Side-chain edits in a nanobody designed against the ribonuclease VapC

The binder covers a surface of the ribonuclease VapC from Acidobacteriota that is formed by two helices, their adjoining loops and the N-terminal segment. No binding is measured here: every structure and every effect is a prediction.

Target sequence: MSVGRKPSVSSPVVLDTSAIVALLDEEPGADLVRSVIFNAAISAVTLAEAYSILSKRGQDGIAALSEIRFAIEHVIPFTEDQAETAGALRGPTKHAGLSLGDRACIALAIALGVELYTADRIWATLNLPCTIKLIR

Starting nanobody: EVQLQESGGGLVQAGGSLRLSCAASGRTSSIFLMGWFRQAPGKEREFVAEIFLSSGRTYYADSVKGRFTISRDNAKNTVYLQMNSLKPEDTAVYYCAALNRDGTRVTYWGQGTQVTVSS

Folding the sequences together gives this model.
């Protein structure tokens, strides 16, 4: 039987590509991402974007991302329901230039009902139907 | 199942040093990451340091870089946190964490050890 007090358990969170890049590049905000990464989920689309960035950086970048991937609790497939949500987000986000990949990440956070962690400040200005947490 | 036991906490004056230990026991062969987190009263738990066991790669929170060092003794399944130049803001309960992946990814936490830094 467990004895003594357990630490607080954070709610699951979604990370976008900029949060993953902050880990890879040790940018401001990386510490916050590391504080939550054990309870993090990412879209498979976000993972694809992270690997695409690594194709430009060689084998050391791939090894670092592989370790980060293992620390992330869940990689979530991009589903038809998420695709519908991502499509519906185009109009409200067009002026800010959010890509399909960005909207897929937002669609995941909406589907899970959880906070989305990002370095991209403009996301916090968009009145999105999920809570945006800036990592810096 | 993995059990984590922290030790080495205590009361120390500012500028002093402490060494925390975290011994892992049980099914330890698939642990791939161990680290330290801390939580002060009324604050969220925050990352302190971690070590990836295969690569040896380490990461530190900005607030502790240059003062804290994480290390591992593979033969003892133990990680250490050497804490130098301690400041009152380092006062917290320090928790060891381990990530195990043997089919299913599982996070294990220790019970915590108190570190108190007096001015």
């Amino acid at each position: 039987m467990s004895v003594g007090r357990k630490p607080s358990v954070s709610s699951p969170v979604v990370l976008d590509t900029s949060a993953i890049v902050a880990l890879l590049d040790e940018e401001p905000g990386a510490d916050l991402v590391r504080s939550v990464i054990f309870n993090a989920a990412i879209s498979a689309v976000t993972l694809a974007e992270a690997y695409s960035i690594l194709s430009k950086r060689g084998q050391d970048g791939i090894a670092a991302l592989s370790e980060i991937r293992f620390a992330i609790e869940h990689v979530i497939p991009f589903t038809e329901d998420q695709a519908e949500t991502a499509g519906a987000l185009r109009g409200p986000t067009k002026h800010a230039g959010l890509s399909l990949g960005d909207r897929a990440c937002i669609a995941l956070a909406i589907a899970l009902g959880v906070e989305l962690y990002t370095a991209d400040r403009i996301w916090a200005t968009l009145n999105l139907p999920c809570t945006i947490k800036l990592i810096r | 199942e993995v059990q984590l036991q922290e030790s080495g906490g205590g009361l120390v004056q500012a500028g002093g040093s402490l060494r925390l230990s975290c011994a892992a026991s049980g099914r330890t062969s698939s642990i791939f990451l161990m680290g330290w987190f801390r939580q002060a009263p009324g604050k969220e738990r925050e990352f302190v340091a971690e070590i990836f066991l295969s690569s040896g790669r380490t990461y530190y929170a900005d607030s502790v870089k240059g003062r804290f060092t994480i290390s591992r003794d593979n033969a003892k399944n133990t990680v250490y946190l050497q804490m130098n130049s301690l400041k009152p803001e380092d006062t917290a309960v320090y928790y060891c964490a381990a990530l195990n992946r043997d089919g299913t990814r599982v996070t294990y936490w220790g019970q915590g050890t108190q570190v108190t830094v007096s001015s």

Numbering runs sequentially along each chain, not by an antibody scheme. Residues belong to the binder unless assigned to the target. Each candidate is made from the best design so far and compared with it, and its edits are kept only if it improves on that design.

1. The edits are Leu33Asp and Arg105Ile, and the predicted hold on the target is far looser. Leu33 lies against target Phe38, while Arg105 hydrogen-bonds to the backbone of target Phe70 and Ala71. The candidate has no reliable pose, perhaps because aspartate puts a charge beside an aromatic ring and isoleucine's side chain cannot donate hydrogen bonds.

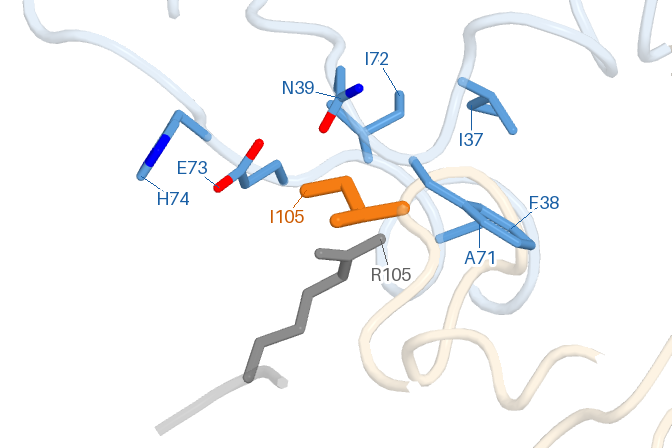
Arg105Ile, overlaid on the earlier pose near target Phe38, Ala71 and Glu73, with the old side chain gray, the new one orange and target residues blue. Here and below, any dashes link polar atoms that lie close in one sampled model; the discussion ignores those that don't recur across predictions.

2. What is modeled here is Phe52Tyr with Thr107Phe, and it appears to impair binding. Phe52 in CDR2 rests on target Glu67, and Thr107 in CDR3 only grazes target Phe38. Both replacements add bulk, but with no dependable pose, crowding is only a possible explanation.

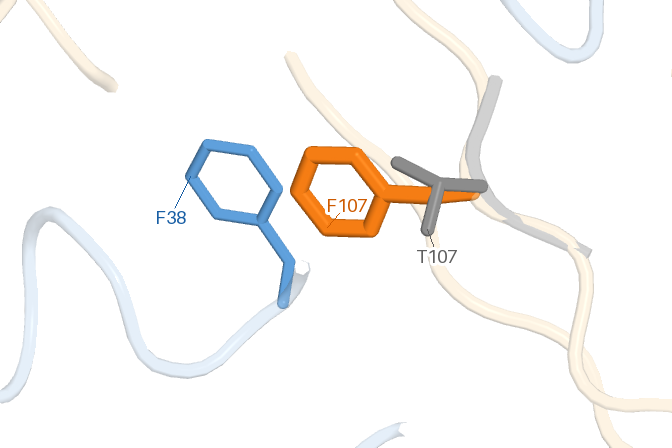
Thr107Phe beside target Phe38.

3. In predicted binding, Gly103Asp with Val106Thr makes the binder far inferior to the best design so far. Neither original residue touches the target consistently, so contacts do not explain why the pose becomes uncertain. Replacing a flexible glycine may alter the shape of CDR3.

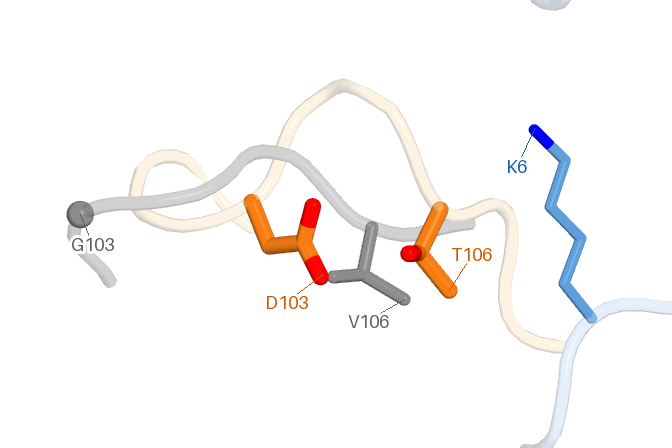
Gly103Asp and Val106Thr, with target Lys6.

4. The edits are Phe32Lys and Phe52Trp, and the modeled hold is far tighter. Lys32 in CDR1 keeps its predecessor's contact with target Phe70. Trp52 still lies on target Glu67 but also reaches Phe70, suggesting that the larger ring bridges the two. Leu99 likewise gains target Phe70, and Tyr59 replaces Ser55 in hydrogen-bonding to target Glu67. The credit cannot be divided, and both edits are carried forward.

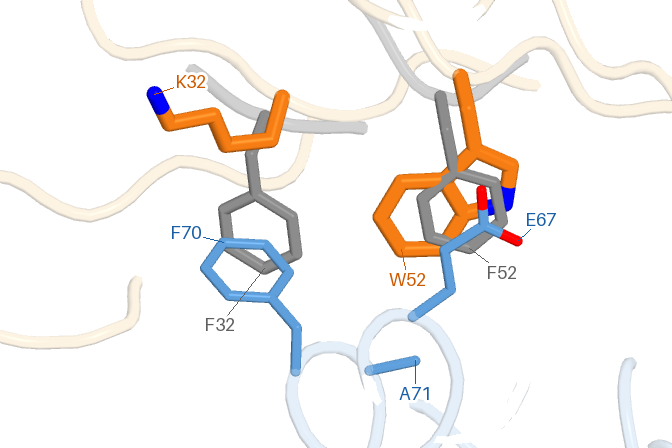
Phe52Trp and Phe32Lys, with target Glu67, Phe70 and Ala71.

5. Glu50Arg and Tyr59Arg are modeled together and appear to impair binding severely. Glu50 forms a salt bridge with target Arg34, and Tyr59 leans on the same arginine. No trustworthy pose emerges, plausibly because two positive charges now face a third.

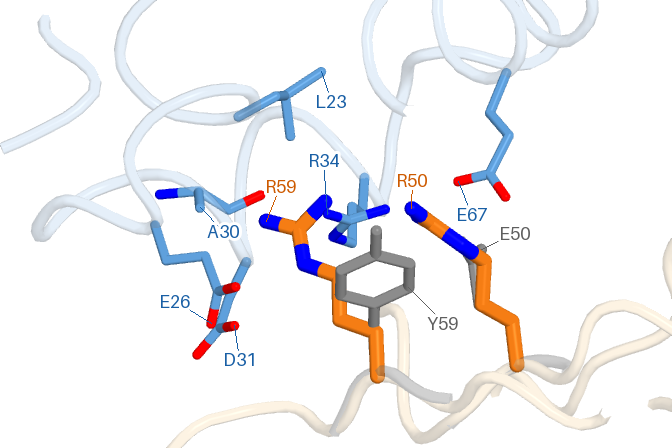
Tyr59Arg and Glu50Arg, overlaid on the earlier pose near target Glu26, Arg34 and Glu67.

6. For binding, Arg57Val, Leu99His and Arg101Gln are predicted to leave the binder far inferior. Arg57 pairs with target Glu67, Leu99 touches target Phe38, Phe70 and Ala71, and Arg101 rests on target Phe70. The candidate cannot be placed with confidence. Losing a salt bridge and adding polarity to a hydrophobic patch could both contribute.

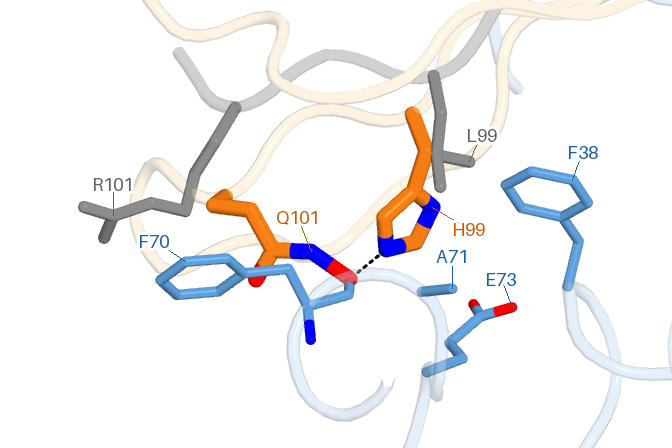
Leu99His and Arg101Gln, with target Phe38, Phe70 and Ala71.

7. With Arg101Phe and Tyr108Phe, the predicted hold is neither tighter nor looser. Phe101 meets target Phe70 as arginine does, Phe108 picks up target Gly4, and Ser55 regains its hydrogen bond to target Glu67. Position 101 thus seems not to need a positive charge. Neither edit is kept.

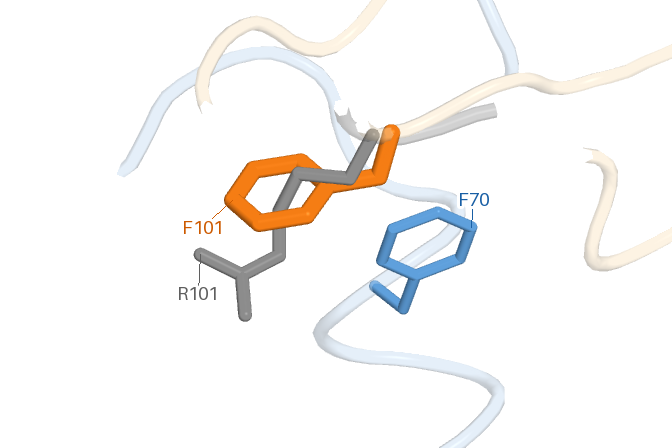
Arg101Phe beside target Phe70.

8. This model carries Arg57His and Arg105Tyr, which appear to impair binding greatly. The edits remove the salt bridge to target Glu67 and the arginine that hydrogen-bonds to the backbone of target Phe38, Phe70 and Ala71. The pose is unresolved. Histidine is shorter and mostly neutral, and a single tyrosine hydroxyl probably cannot serve several carbonyls.

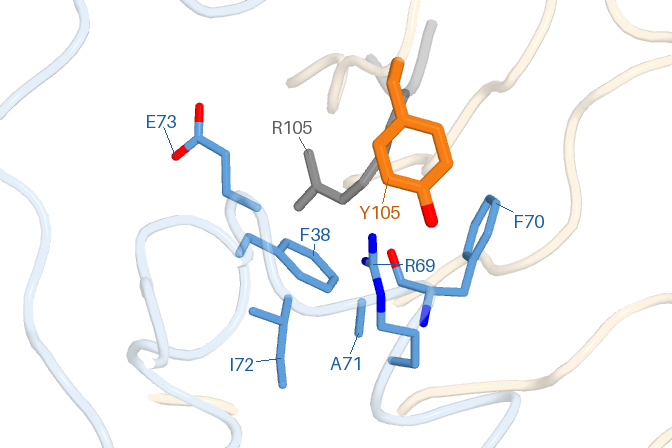
Arg105Tyr, overlaid on the earlier pose near target Phe38, Phe70, Ala71 and Glu73.

9. In terms of computed binding, Arg101Asp with Thr107Val makes the binder superior to the best design so far. The partners stay the same: target Phe70 for position 101 and target Phe38 for 107. Valine resembles threonine with a methyl in place of the hydroxyl, which may suit the aromatic ring better. Trp52 gains target Ala71 and Ser55 bonds to target Glu67, although Leu99 loses target Phe38. Both edits are carried forward.

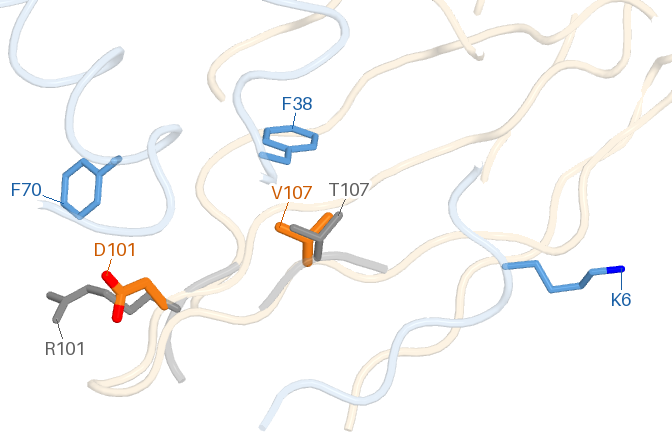
Thr107Val and Arg101Asp, with target Lys6, Phe38 and Phe70.

10. The edits are Leu33Met, Glu50Asp and Val107Pro, and the predicted hold is looser. Met33 and Pro107 both remain on target Phe38. Asp50, one carbon shorter than glutamate, loses the salt bridge and merely brushes target Arg34, a likely cost. Arg105 also gives up its bond to the backbone of target Ala71 and sits near the like charge of target Arg69.

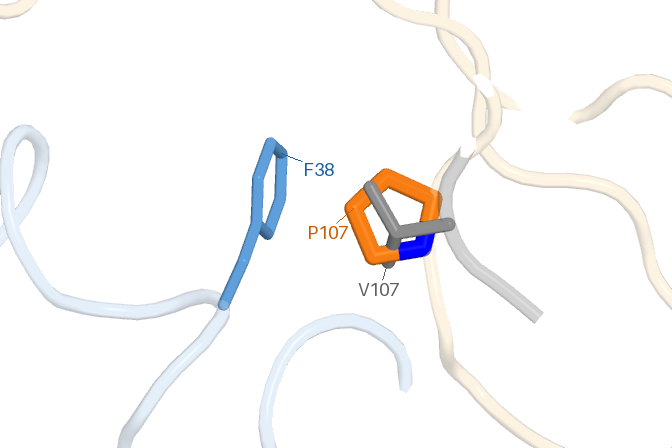
Val107Pro beside target Phe38.

11. Modeling Tyr59Leu with Leu99Met suggests greatly impaired binding. Tyr59 lies on target Arg34 and hydrogen-bonds to target Glu67, while Leu99 touches target Phe70. No convincing pose is found. Leucine lacks tyrosine's flat ring and hydroxyl, and methionine may fit differently from branched leucine.

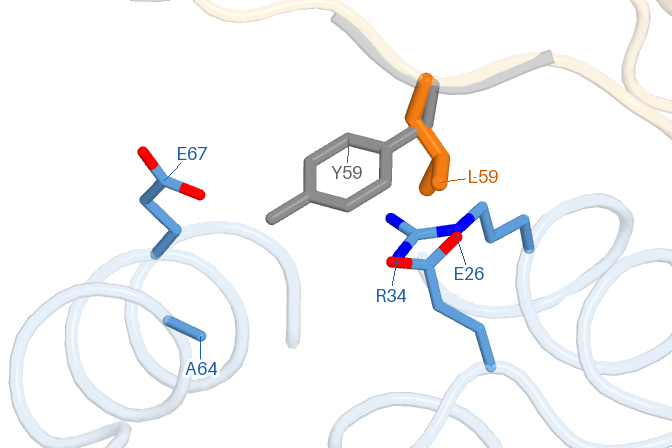
Tyr59Leu, overlaid on the earlier pose near target Glu26, Arg34 and Glu67.

12. For binding, Trp52Lys, Arg57Asn and Ala97Val are expected to make the binder far inferior. Trp52 spans target Glu67, Phe70 and Ala71, Arg57 pairs with that glutamate, and Ala97 just reaches target Phe38. The placement becomes unreliable. Lysine supplies a positive charge, but apparently not enough to offset the lost ring and arginine.

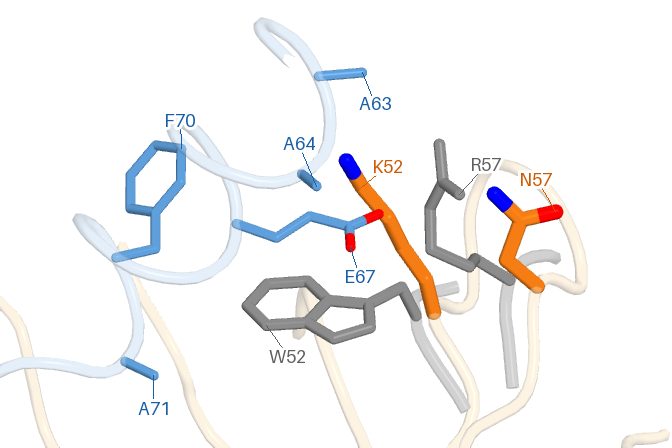
Trp52Lys and Arg57Asn, overlaid on the earlier pose near target Glu67, Phe70 and Ala71.

13. With Leu33Ala, Ser55Tyr and Leu99Ile, the modeled hold is far looser. Ala33 no longer reaches target Phe38, and Tyr55 trades a hydrogen bond to target Glu67 for contact with target Ala63. Ile99 shifts from target Phe70 to Phe38 and Ala71. The new contacts seem not to compensate for those lost.

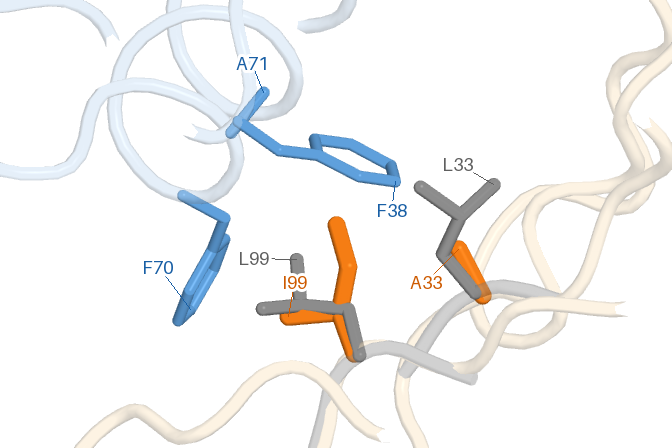
Leu33Ala and Leu99Ile, with target Phe38, Phe70 and Ala71.

14. What is modeled here is Leu33Met, Met34Ile and Ser54Glu, and the combination appears to enhance binding. Met33 keeps the contact with target Phe38, while positions 34 and 54 have no lasting partner before or after. Glu50 adds close contact with target Arg34, and Arg57 leans on target Ala63 instead of Glu67, keeping its salt bridge. These shifts do not clearly explain the gain, and Met33 also occurs in candidate 10. All three edits are carried forward.

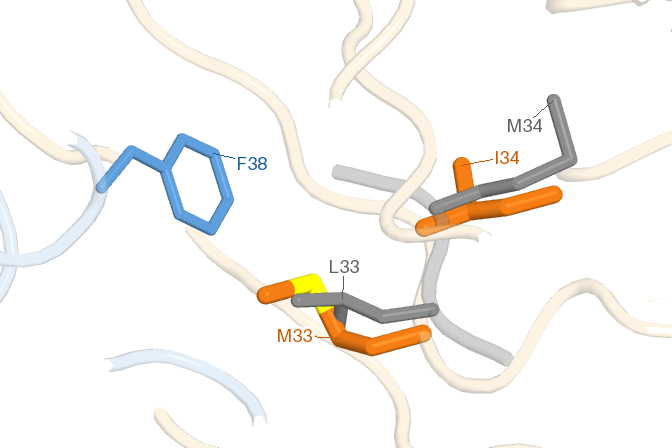
Leu33Met and Met34Ile, with target Phe38.

15. In predicted binding, Arg57Asp, Leu99Glu and Val107Asn make the binder far inferior to the best design so far. No pose is well supported. Aspartate would face target Glu67 with a like charge, and glutamate and asparagine would replace the nonpolar groups on target Phe38, so all three are plausible liabilities.

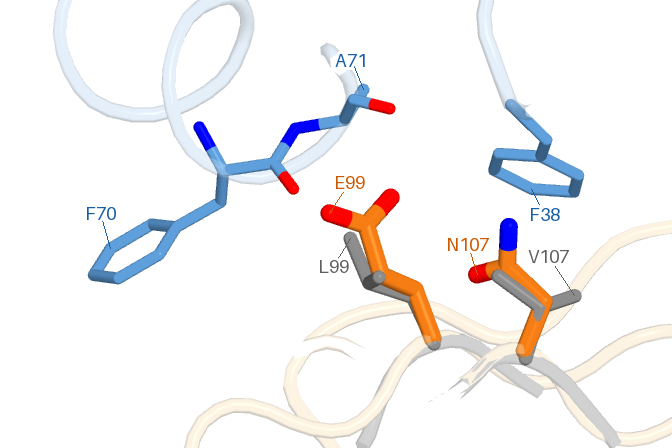
Leu99Glu and Val107Asn, overlaid on the earlier pose near target Phe38, Phe70 and Ala71.

16. The edits are Leu99Lys and Arg105Thr, and the computed hold is looser. Thr105 still touches target Glu73 but loses the arginine's bonds to the backbone of target Phe38, Phe70, Ala71 and Ile72. Lys99 stays against both phenylalanines and takes over the backbone bonds to target Phe70 and Ala71. This partial replacement may be why the loss is not larger.

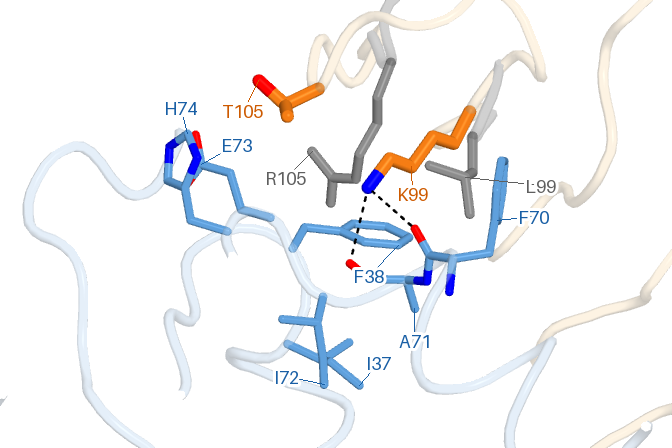
Leu99Lys and Arg105Thr, with target Phe38, Phe70, Ala71, Ile72 and Glu73.

17. Tyr59Ile, Leu99Ala and Arg105Asn, modeled together, appear to impair binding severely. Ile59 keeps target Arg34 but loses target Glu26, and Ala99 retains only target Phe38. Asn105 skims the surface without the arginine's backbone bonds. The smaller side chains probably leave the interface underfilled.

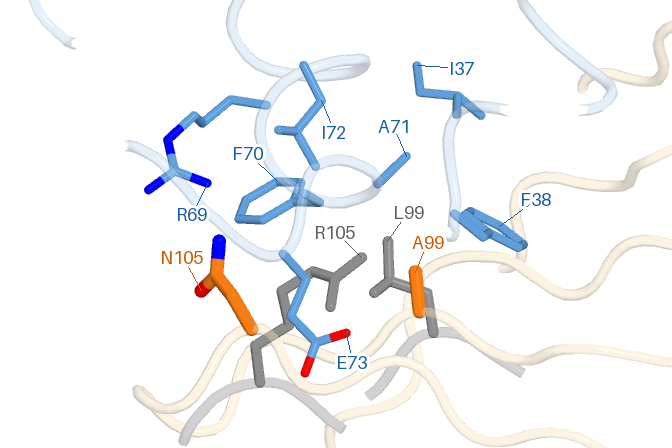
Arg105Asn and Leu99Ala, with target Phe38, Phe70, Ala71 and Glu73.

The best design overall is candidate 14, which carries Phe32Lys, Leu33Met, Met34Ile, Phe52Trp, Ser54Glu, Arg101Asp and Thr107Val. Its interface is modeled with confidence, and it is predicted to bind far better than the starting nanobody.

Final sequence: EVQLQESGGGLVQAGGSLRLSCAASGRTSSIKMIGWFRQAPGKEREFVAEIWLESGRTYYADSVKGRFTISRDNAKNTVYLQMNSLKPEDTAVYYCAALNDDGTRVVYWGQGTQVTVSS

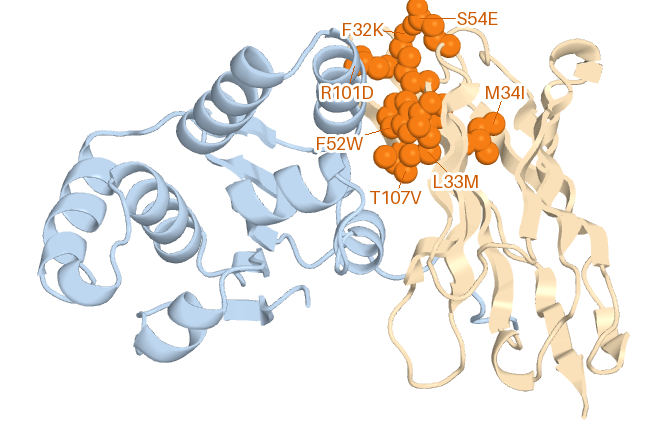
The final complex, with the target pale blue, the binder pale orange and side chains that differ from the start as orange spheres.

Because edits always come in groups, the preferences at single positions are inferences. The predictions favor nonpolar cover for target Phe38, Phe70 and Ala71: tryptophan at 52, leucine at 99, methionine or leucine at 33 and valine at 107. The unedited framework residues Phe37 and Trp109 also lie on target Phe38, and Phe47 on target Arg34 and Ser35. Among polar contacts, the predictions favor Glu50 and Tyr59 against target Arg34, Arg57 and Ser55 against target Glu67, and Arg105 against the backbone of target Phe38 and Phe70 to Ile72. Position 101 is more tolerant, accepting arginine, phenylalanine or aspartate.

The models argue against like charges facing target Arg34 or Glu67, acidic groups beside target Phe38, and shorter side chains that withdraw from established contacts. Every candidate that replaces Glu50, Arg57, Tyr59, Leu99 or Arg105 is predicted to bind less well.